Designing a minibinder against a clam lysozyme

A tryptophan, with its broad, flat indole ring, sits on a helix of lysozyme from the clam Meretrix lusoria, with a tyrosine and several positively charged side chains nearby. This patch is the target for an 88-residue minibinder. All structures and binding effects here are computed, and none has been tested by experiment.

Target sequence: FAGGIVSQRCLSCICKMESGCRNVGCKMDMGSLSCGYFQIKEAYWIDCGRPGSSWKSCAASSYCASLCVQNYMKRYAKWAGCPLRCEGFAREHNGGPRGCKKGSTIGYWNRLQKISGCHGVQ

Starting binder: METRLEMLRRLRDLAERAARTPSAEVAEELSDAGLDYVEQLPNLPLVDRLVEVDALRPSLGRPRARRRYARLARRLARAVDEEIRRVA

This is the structural model for those sequences.
């Protein structure tokens, strides 16, 4: 995965939570497609700086999709006042720019932590 | 519920206040409004300017950072005004 403020273990856990850490293609979610290893929407890919050649090709690459996650968290996590650790980053990934402050993302974080090797991940 | 135009006008007004009076209170209001708008308006073209201004919010106790914040807030206000004219 790409390096940055999100730890490699945290990226692995988000990847497993989103797709079992596989290139699962695109799935309809809340009225738009979420694609690839990290189940990234087109708006998220744009927000992280459009890395790679296209949204779907980037989402299909574990490196490029993880770079999107890194860029997204660099942009929003500190601004939103998130904990700069996996709880904050995972909840941001699930809930958007204020995700780490939304009650609705607590369930996502709790489910992520039930994945083997992900309890208390930083 | 705010419309797109109402959100942009409020953002411009806050950015203009932040440029004139770069206080912690005004900077926090601008920060909160900016986050509300990036969450509600997909692909808001102003995001990079908002990030740039907000990065200086913790440093407003320093005179150089405060002056830079005010300059960037003024540039943000101009960019928001241009977006208002585009969508109005």
């Amino acid at each position: 995965f790409a390096g940055g403020i999100v730890s490699q273990r945290c990226l692995s856990c988000i990847c497993k939570m989103e797709s079992g850490c596989r290139n699962v293609g695109c799935k309809m979610d809340m009225g738009s497609l979420s694609c690839g290893y990290f189940q990234i929407k087109e708006a998220y890919w744009i927000d992280c700086g459009r890395p790679g050649s296209s949204w779907k090709s980037c989402a299909a690459s574990s490196y490029c999709a993880s770079l999107c996650v890194q860029n997204y968290m660099k942009r929003y996590a500190k601004w939103a006042g998130c904990p700069l650790r996996c709880e904050g980053f995972a909840r941001e990934h699930n809930g958007g720019p204020r995700g780490c402050k939304k009650g609705s993302t607590i369930g996502y974080w709790n489910r992520l932590q039930k994945i083997s090797g992900c309890h208390g991940v930083q | 519920m705010e419309t797109r135009l109402e959100m942009l006008r409020r953002l411009r007004d806050l950015a203009e206040r932040a440029a004139r009076t770069p206080s912690a209170e005004v900077a926090e209001e601008l920060s909160d409004a900016g986050l509300d708008y990036v969450e509600q308006l997909p692909n808001l073209p102003l995001v990079d300017r908002l990030v740039e201004v907000d990065a200086l919010r913790p440093s407003l106790g320093r005179p150089r950072a405060r002056r830079r914040y005010a300059r960037l807030a003024r540039r943000l206000a101009r960019a928001v005004d241009e977006e208002i004219r585009r969508v109005a």

The tryptophan is the target's W79. At the start it meets S31 and L35 on the binder's second helix, and L50, V51 and D54 on the third. The binder's D36 and D48 form salt bridges with the target's R98 and R75, respectively. Each trial makes substitutions in the baseline, the best binder so far, and is judged against it.

Trial 1 assesses V51A, and the variant is predicted to bind more strongly than the baseline. Valine lies against the target's R75 and W79, while alanine keeps only W79. Elsewhere, binder N43 reaches target A43, and binder V47 leaves target Y76. Alanine favors helices, and its small size may let this one settle more comfortably beside the ring. V51A is carried forward.

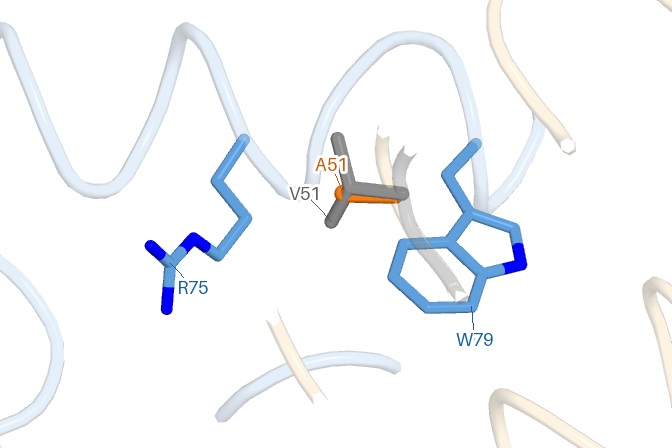
V51A beside target R75 and W79, with the old side chain gray, the new one orange and target residues blue. The close-ups each come from a single predicted structure, whose polar contacts are dashed; the text counts only contacts that most of the models share.

Trial 2 combines S31R, V47I, D54G and A55S, and shows improved predicted binding. R31 keeps its backbone hydrogen bond to target W79 and rests against that residue, replacing serine's side-chain hydrogen bond. The longer I47 reaches target Y76 as well as R75, G54 only grazes W79, and S55 finds target K78. The binder's R57 also gains hydrogen bonds to the backbone of K78 and W79. The fit around the tryptophan seems better, though this trial cannot apportion credit. All four substitutions join the baseline.

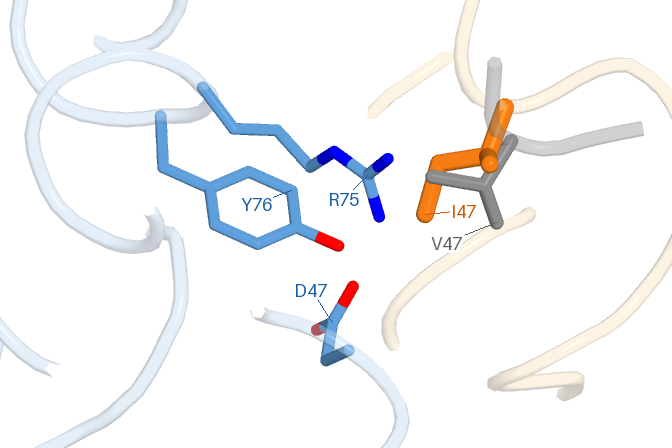
V47I with target D47, R75 and Y76.

In trial 3, L50M is predicted to make a looser binder. Both side chains contact target W79, and the differences lie elsewhere. Binder E39 loses its packing and salt bridge with target R98, and binder N43 leaves target I46. These losses may outweigh new contacts made by the binder's V38, L44 and S55. The baseline stays.

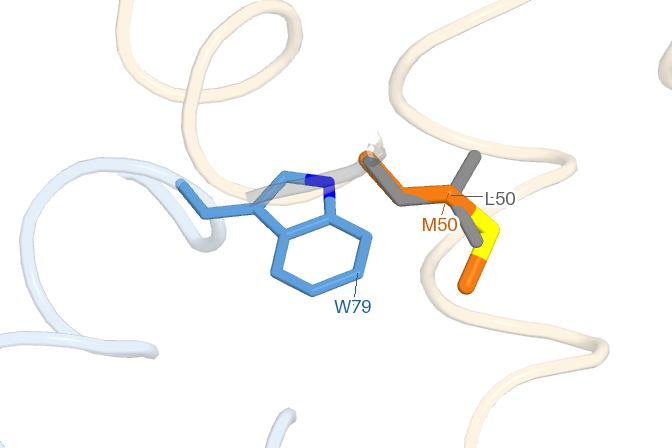
L50M next to target W79.

Trial 4 assesses L50M together with R4K, L41V and L44P, and this variant is expected to bind more strongly. M50 again lies on target W79, while the other three positions make no lasting target contact before or after. Binder N43 gains a hydrogen bond to target R75, and binder E39 leaves target P97. Positions 41 and 44 share a loop with N43, so a change in its shape or stiffness is plausible, but the contacts do not settle why methionine fares differently here. All four are kept.

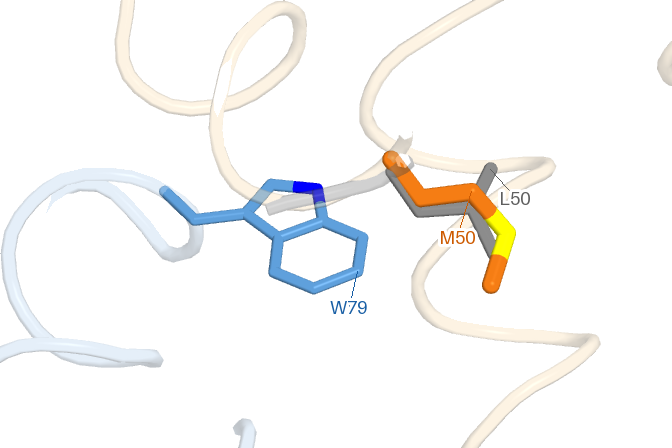
L50M and the target's W79.

The trial 5 variant, with D32E, L35A, G54R and S55R, shows greatly reduced predicted binding. It has no reliable modeled position on the target, so only the old contacts offer clues. L35 spans the target's W79, A80 and R98, a reach alanine lacks, and the backbone of D32 hydrogen-bonds to R98. The new arginines also add bulk and positive charge near target K78 and W79. Any of these changes could contribute, and none is kept.

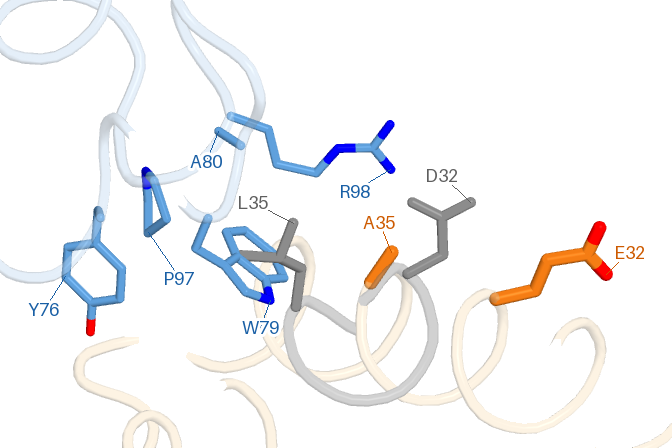
L35A and D32E with target Y76, W79, A80, P97 and R98.

In trial 6, R31L alone is predicted to make a much looser binder. Arginine lies along target W79 and bonds to it through the backbone, whereas the leucine variant cannot be placed with confidence. Leucine could offer the same backbone bond, so the side chain is the likely problem. Serine and arginine are both polar, and a branched, oily group may suit this spot poorly. R31 stays.

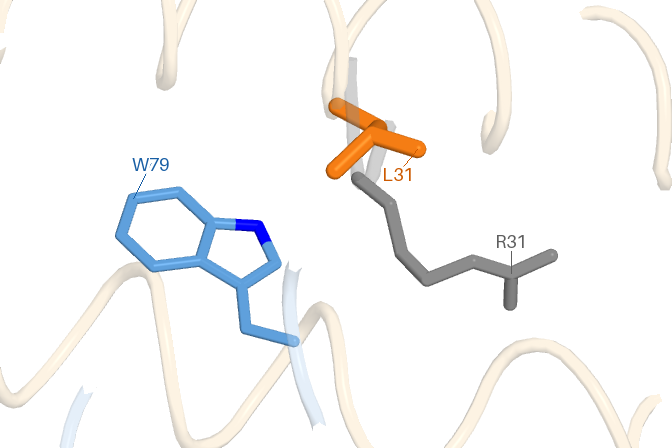
R31L beside target W79.

Trial 7 assesses R31L, G34A, I47V and S55R, and the variant is computed to bind far less strongly. Its placement is uncertain. G34A adds a methyl group where glycine just brushes target W79, I47V shortens a side chain touching R75, Y76 and W79, and S55R brings like charge toward K78. R31L could explain the drop by itself, so little can be concluded about the others. The baseline holds.

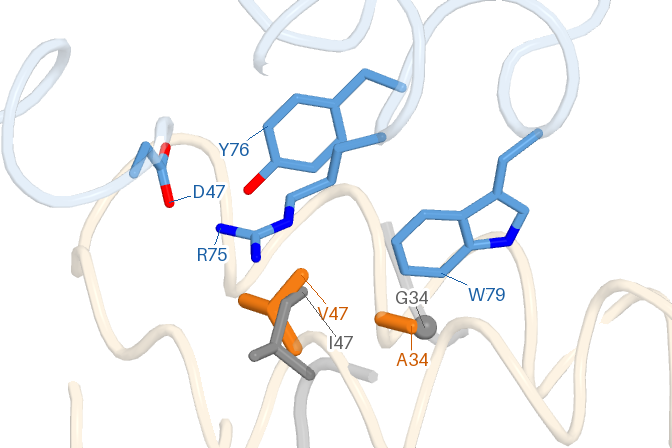
I47V and G34A with target D47, R75, Y76 and W79.

Trial 8, with R31L, E39D, A51M and S55E, shows sharply reduced predicted binding. No dependable complex emerges. E39D shortens a side chain resting on target R98, and A51M puts bulk back beside W79. Glutamate at 55 could in principle pair with target K78, but any benefit is invisible in a set containing R31L. The set is dropped.

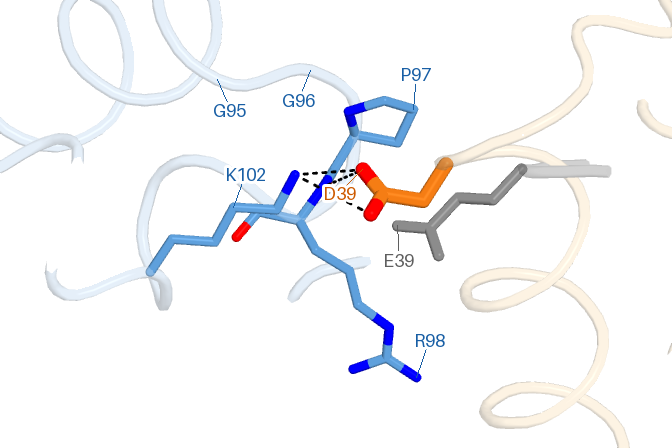
E39D with target G95, G96, P97, R98 and K102.

In trial 9, Q40E, I47L, M50S and G54D are expected to loosen binding greatly. The new contacts cannot be read reliably. Q40 has no steady partner, but the other positions all border target W79. Leucine changes the branching at 47, serine removes most of the nonpolar surface at 50, and aspartate adds charge at 54. Together they probably spoil the fit around the ring, and none is retained.

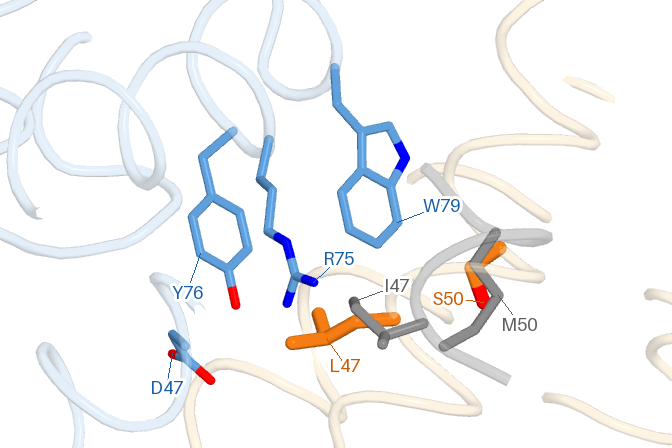
I47L and M50S with target D47, R75, Y76 and W79.

Trial 10 assesses G54D alone, and the variant is predicted to bind far more weakly. Aspartate makes fuller contact with target W79 than glycine does, yet binder V38 loses the ring and binder N43 loses target I46 and R75. New contacts from the binder's E39 and P44 do not compensate. A side chain here may push the binder out of its preferred seat, which suggests D54G contributed in trial 2. Glycine stays.

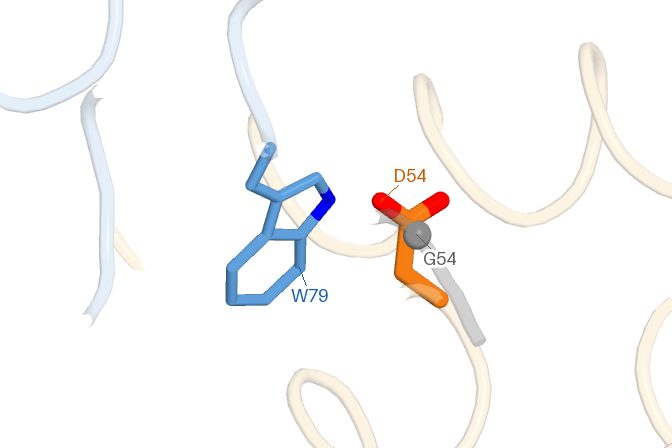
G54D next to target W79.

The D36W variant of trial 11 shows much reduced binding in the prediction. Aspartate on the second helix forms a salt bridge with target R98, which the new tryptophan hardly touches. The backbone hydrogen bonds from binder R31 and D32 also go, as does the bond between binder N43 and target R75, although R31 and E39 find other contacts. The charge pair likely anchors this helix in a way a large neutral ring cannot. D36 is retained.

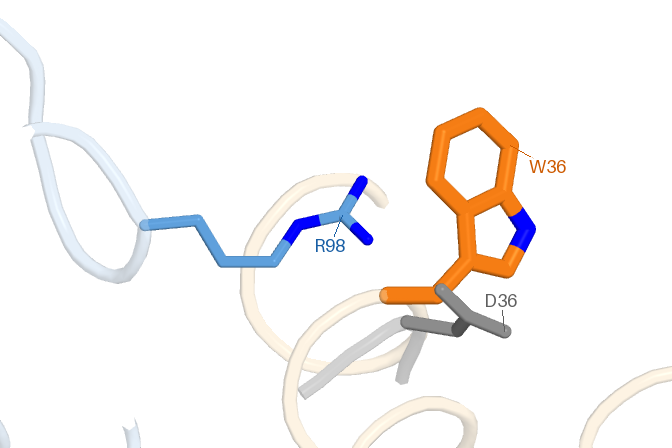
D36W beside target R98.

In trial 12, S55V is predicted to leave the binder about as tight as the baseline. Serine rests against target K78, while valine skims K74, R75, K78 and W79. Other contacts trade off: binder E39 gains a salt bridge to target K102, for example, while binder N43 loses its bond to target R75. Position 55 appears to tolerate a small side chain, polar or not. With no clear gain, serine stays.

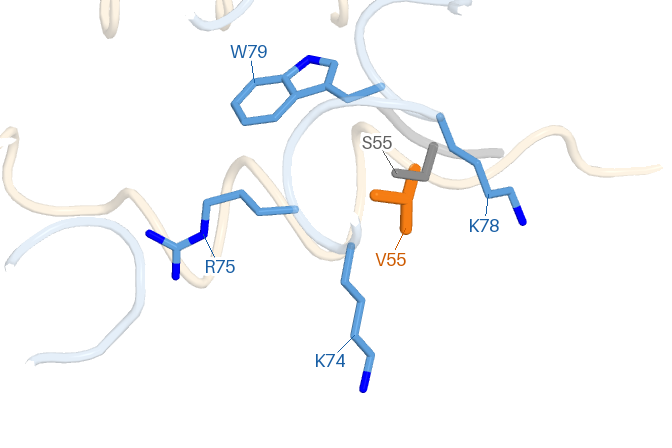
S55V with target K74, R75, K78 and W79.

Trial 13 assesses E39G, N43F, I47V and A51I, and the variant is modeled as binding much less strongly. It lacks a trustworthy bound arrangement. Glycine removes the side chain lying on target R98 and may weaken the helix, and phenylalanine cannot reproduce asparagine's hydrogen bond to target R75. The substitutions at 47 and 51 also reshape the surface facing W79. The causes cannot be separated, and the baseline is unchanged.

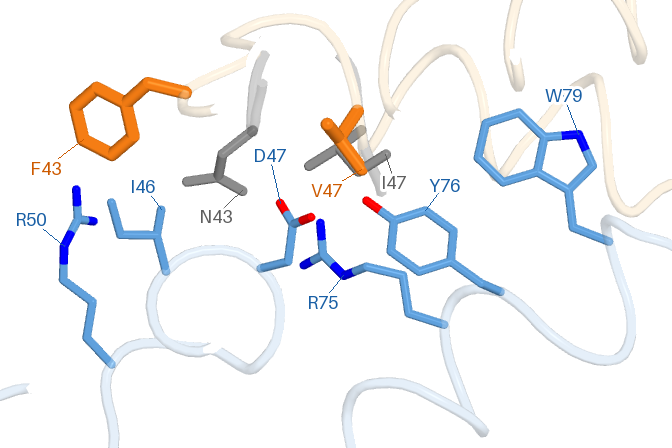
N43F and I47V with target I46, D47, R50, R75, Y76 and W79.

Trial 14's G34V variant shows a steep fall in predicted binding. Glycine on the second helix only brushes target W79, and with valine the binder finds no convincing placement. A faint contact can look like an invitation to add bulk, but here the absence of a side chain probably makes room for the ring. G34 remains.

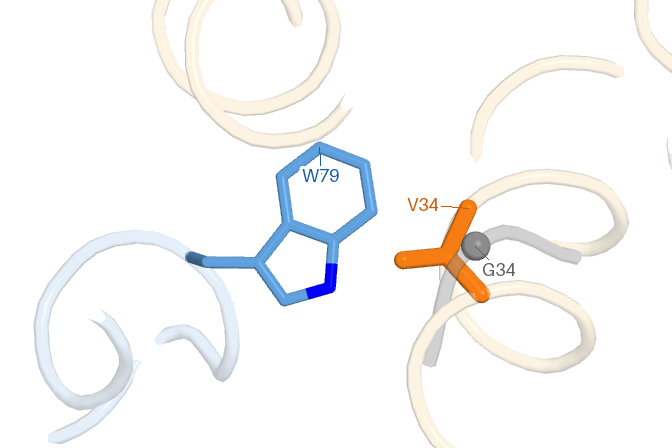
G34V beside target W79.

In trial 15, D36W, V38F, N43I and S55Q are expected to make a far looser binder. The modeled complex is too uncertain to interpret. The set removes the acid that pairs with target R98 and the amide that bonds to R75, and enlarges the side chains facing W79 and K78. D36W is costly alone and may be explanation enough. Nothing is carried forward.

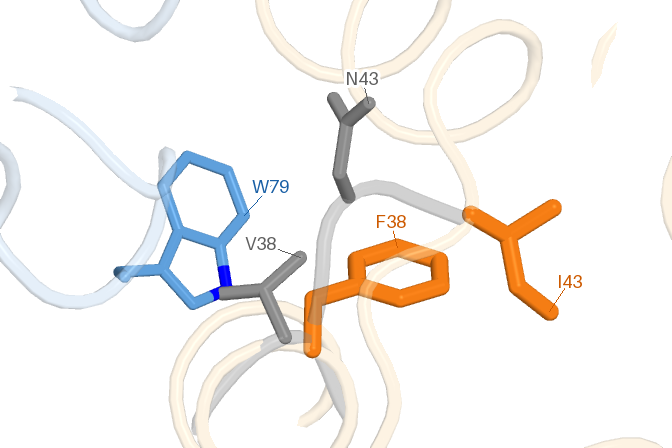
V38F and N43I with target W79, the old binder laid onto the new pose.

Trial 16 assesses G54Y, and the variant is predicted to bind far less strongly. Tyrosine presses on target W79 where glycine scarcely reaches it. Binder N43 loses target I46 and R75, and binder R31 swaps its own backbone's bond for one to the backbone of W79. The binder's L35 and E39 gain contact with target P97. Since an acid and an aromatic both fare badly at 54, crowding is a likelier cause than charge. Glycine is kept.

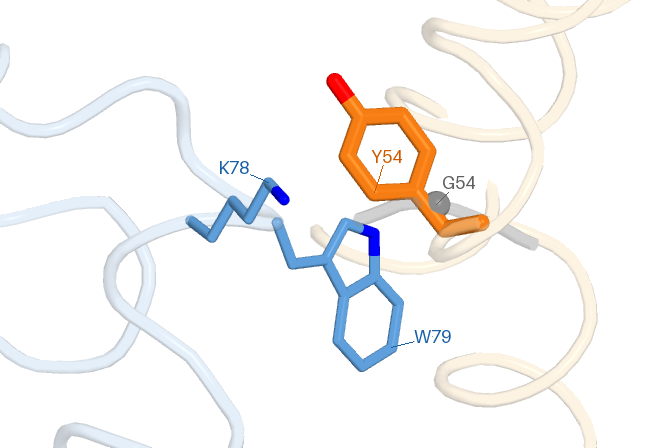
G54Y with target K78 and W79.

Trial 17 combines R31L, L35F, V38R and E39K, and shows greatly reduced computed binding. Where the variant sits is unclear. In the baseline, these second-helix residues together cover the target's W79, A80 and R98. Beyond the known cost of R31L, phenylalanine may crowd the site, and the new positive charges may repel R98. The baseline stands.

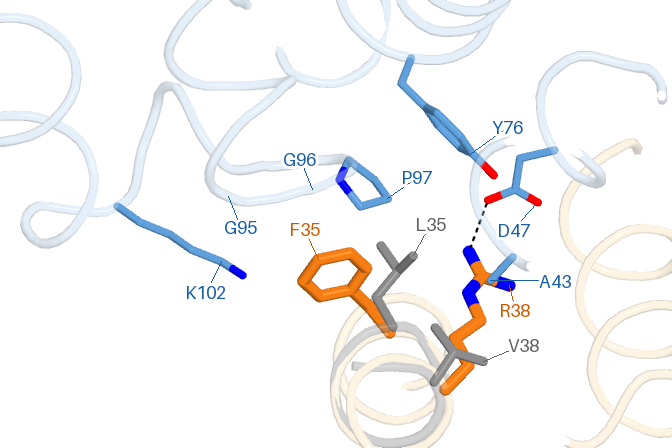
L35F and V38R with target residues including D47, Y76, P97 and K102, the old binder laid onto the new pose.

In trial 18, K4Q, D32R, L35Q and S55Y are predicted to make a much looser binder. No credible binding mode results. K4 has no steady target contact, but D32R puts positive charge beside target R98, L35Q makes a hydrophobic contact with W79 and A80 polar, and S55Y adds bulk at K78. Repulsion and lost packing are both plausible, though neither is isolated. These substitutions are discarded.

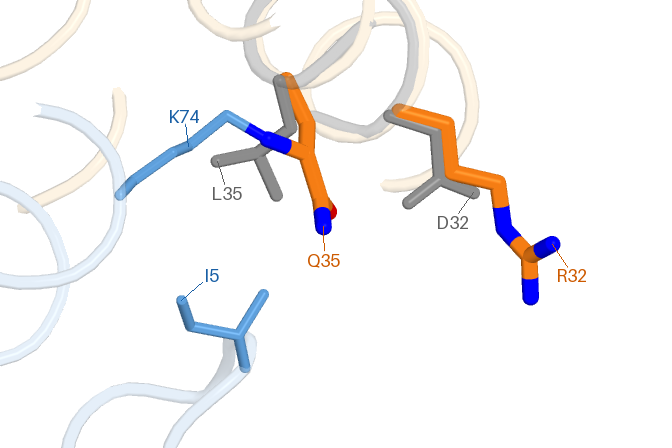
L35Q and D32R with target I5 and K74, the old binder laid onto the new pose.

The best design overall comes from trial 4. It carries R4K, S31R, L41V, L44P, V47I, L50M, V51A, D54G and A55S, has a confidently modeled interface, and is predicted to bind far better than the start.

Final binder: METKLEMLRRLRDLAERAARTPSAEVAEELRDAGLDYVEQVPNPPLIDRMAEVGSLRPSLGRPRARRRYARLARRLARAVDEEIRRVA

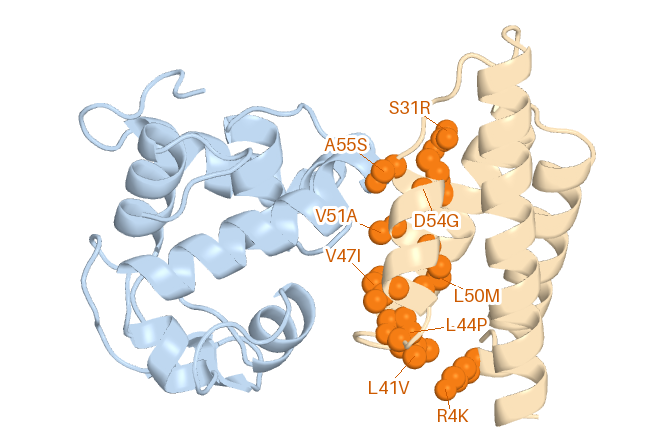
The whole final complex, with the target pale blue, the binder pale orange and side chains that differ from the start as orange spheres.

The predictions favor a binder that surrounds the target's W79 while leaving it room. Nonpolar binder residues L35, V38, I47 and M50 supply the packing, along with arginine at 31, a small alanine at 51 and glycines at 34 and 54. Methionine at 50 earns its place only in combination, since leucine does better in the direct comparison. Around this core they favor polar partners: acids at binder 36 and 48 for target R98 and R75, asparagine at 43 to bond with R75, and arginine at 57 for the backbone of K78 and W79. Serine and valine serve about equally at 55. The clearest things to avoid are leucine at 31, added bulk at 34 or 54, and trading the acid at 36 for a large aromatic. Extra positive charge facing the target's R98 or K78 also looks unfavorable, although that evidence comes only from combined substitutions.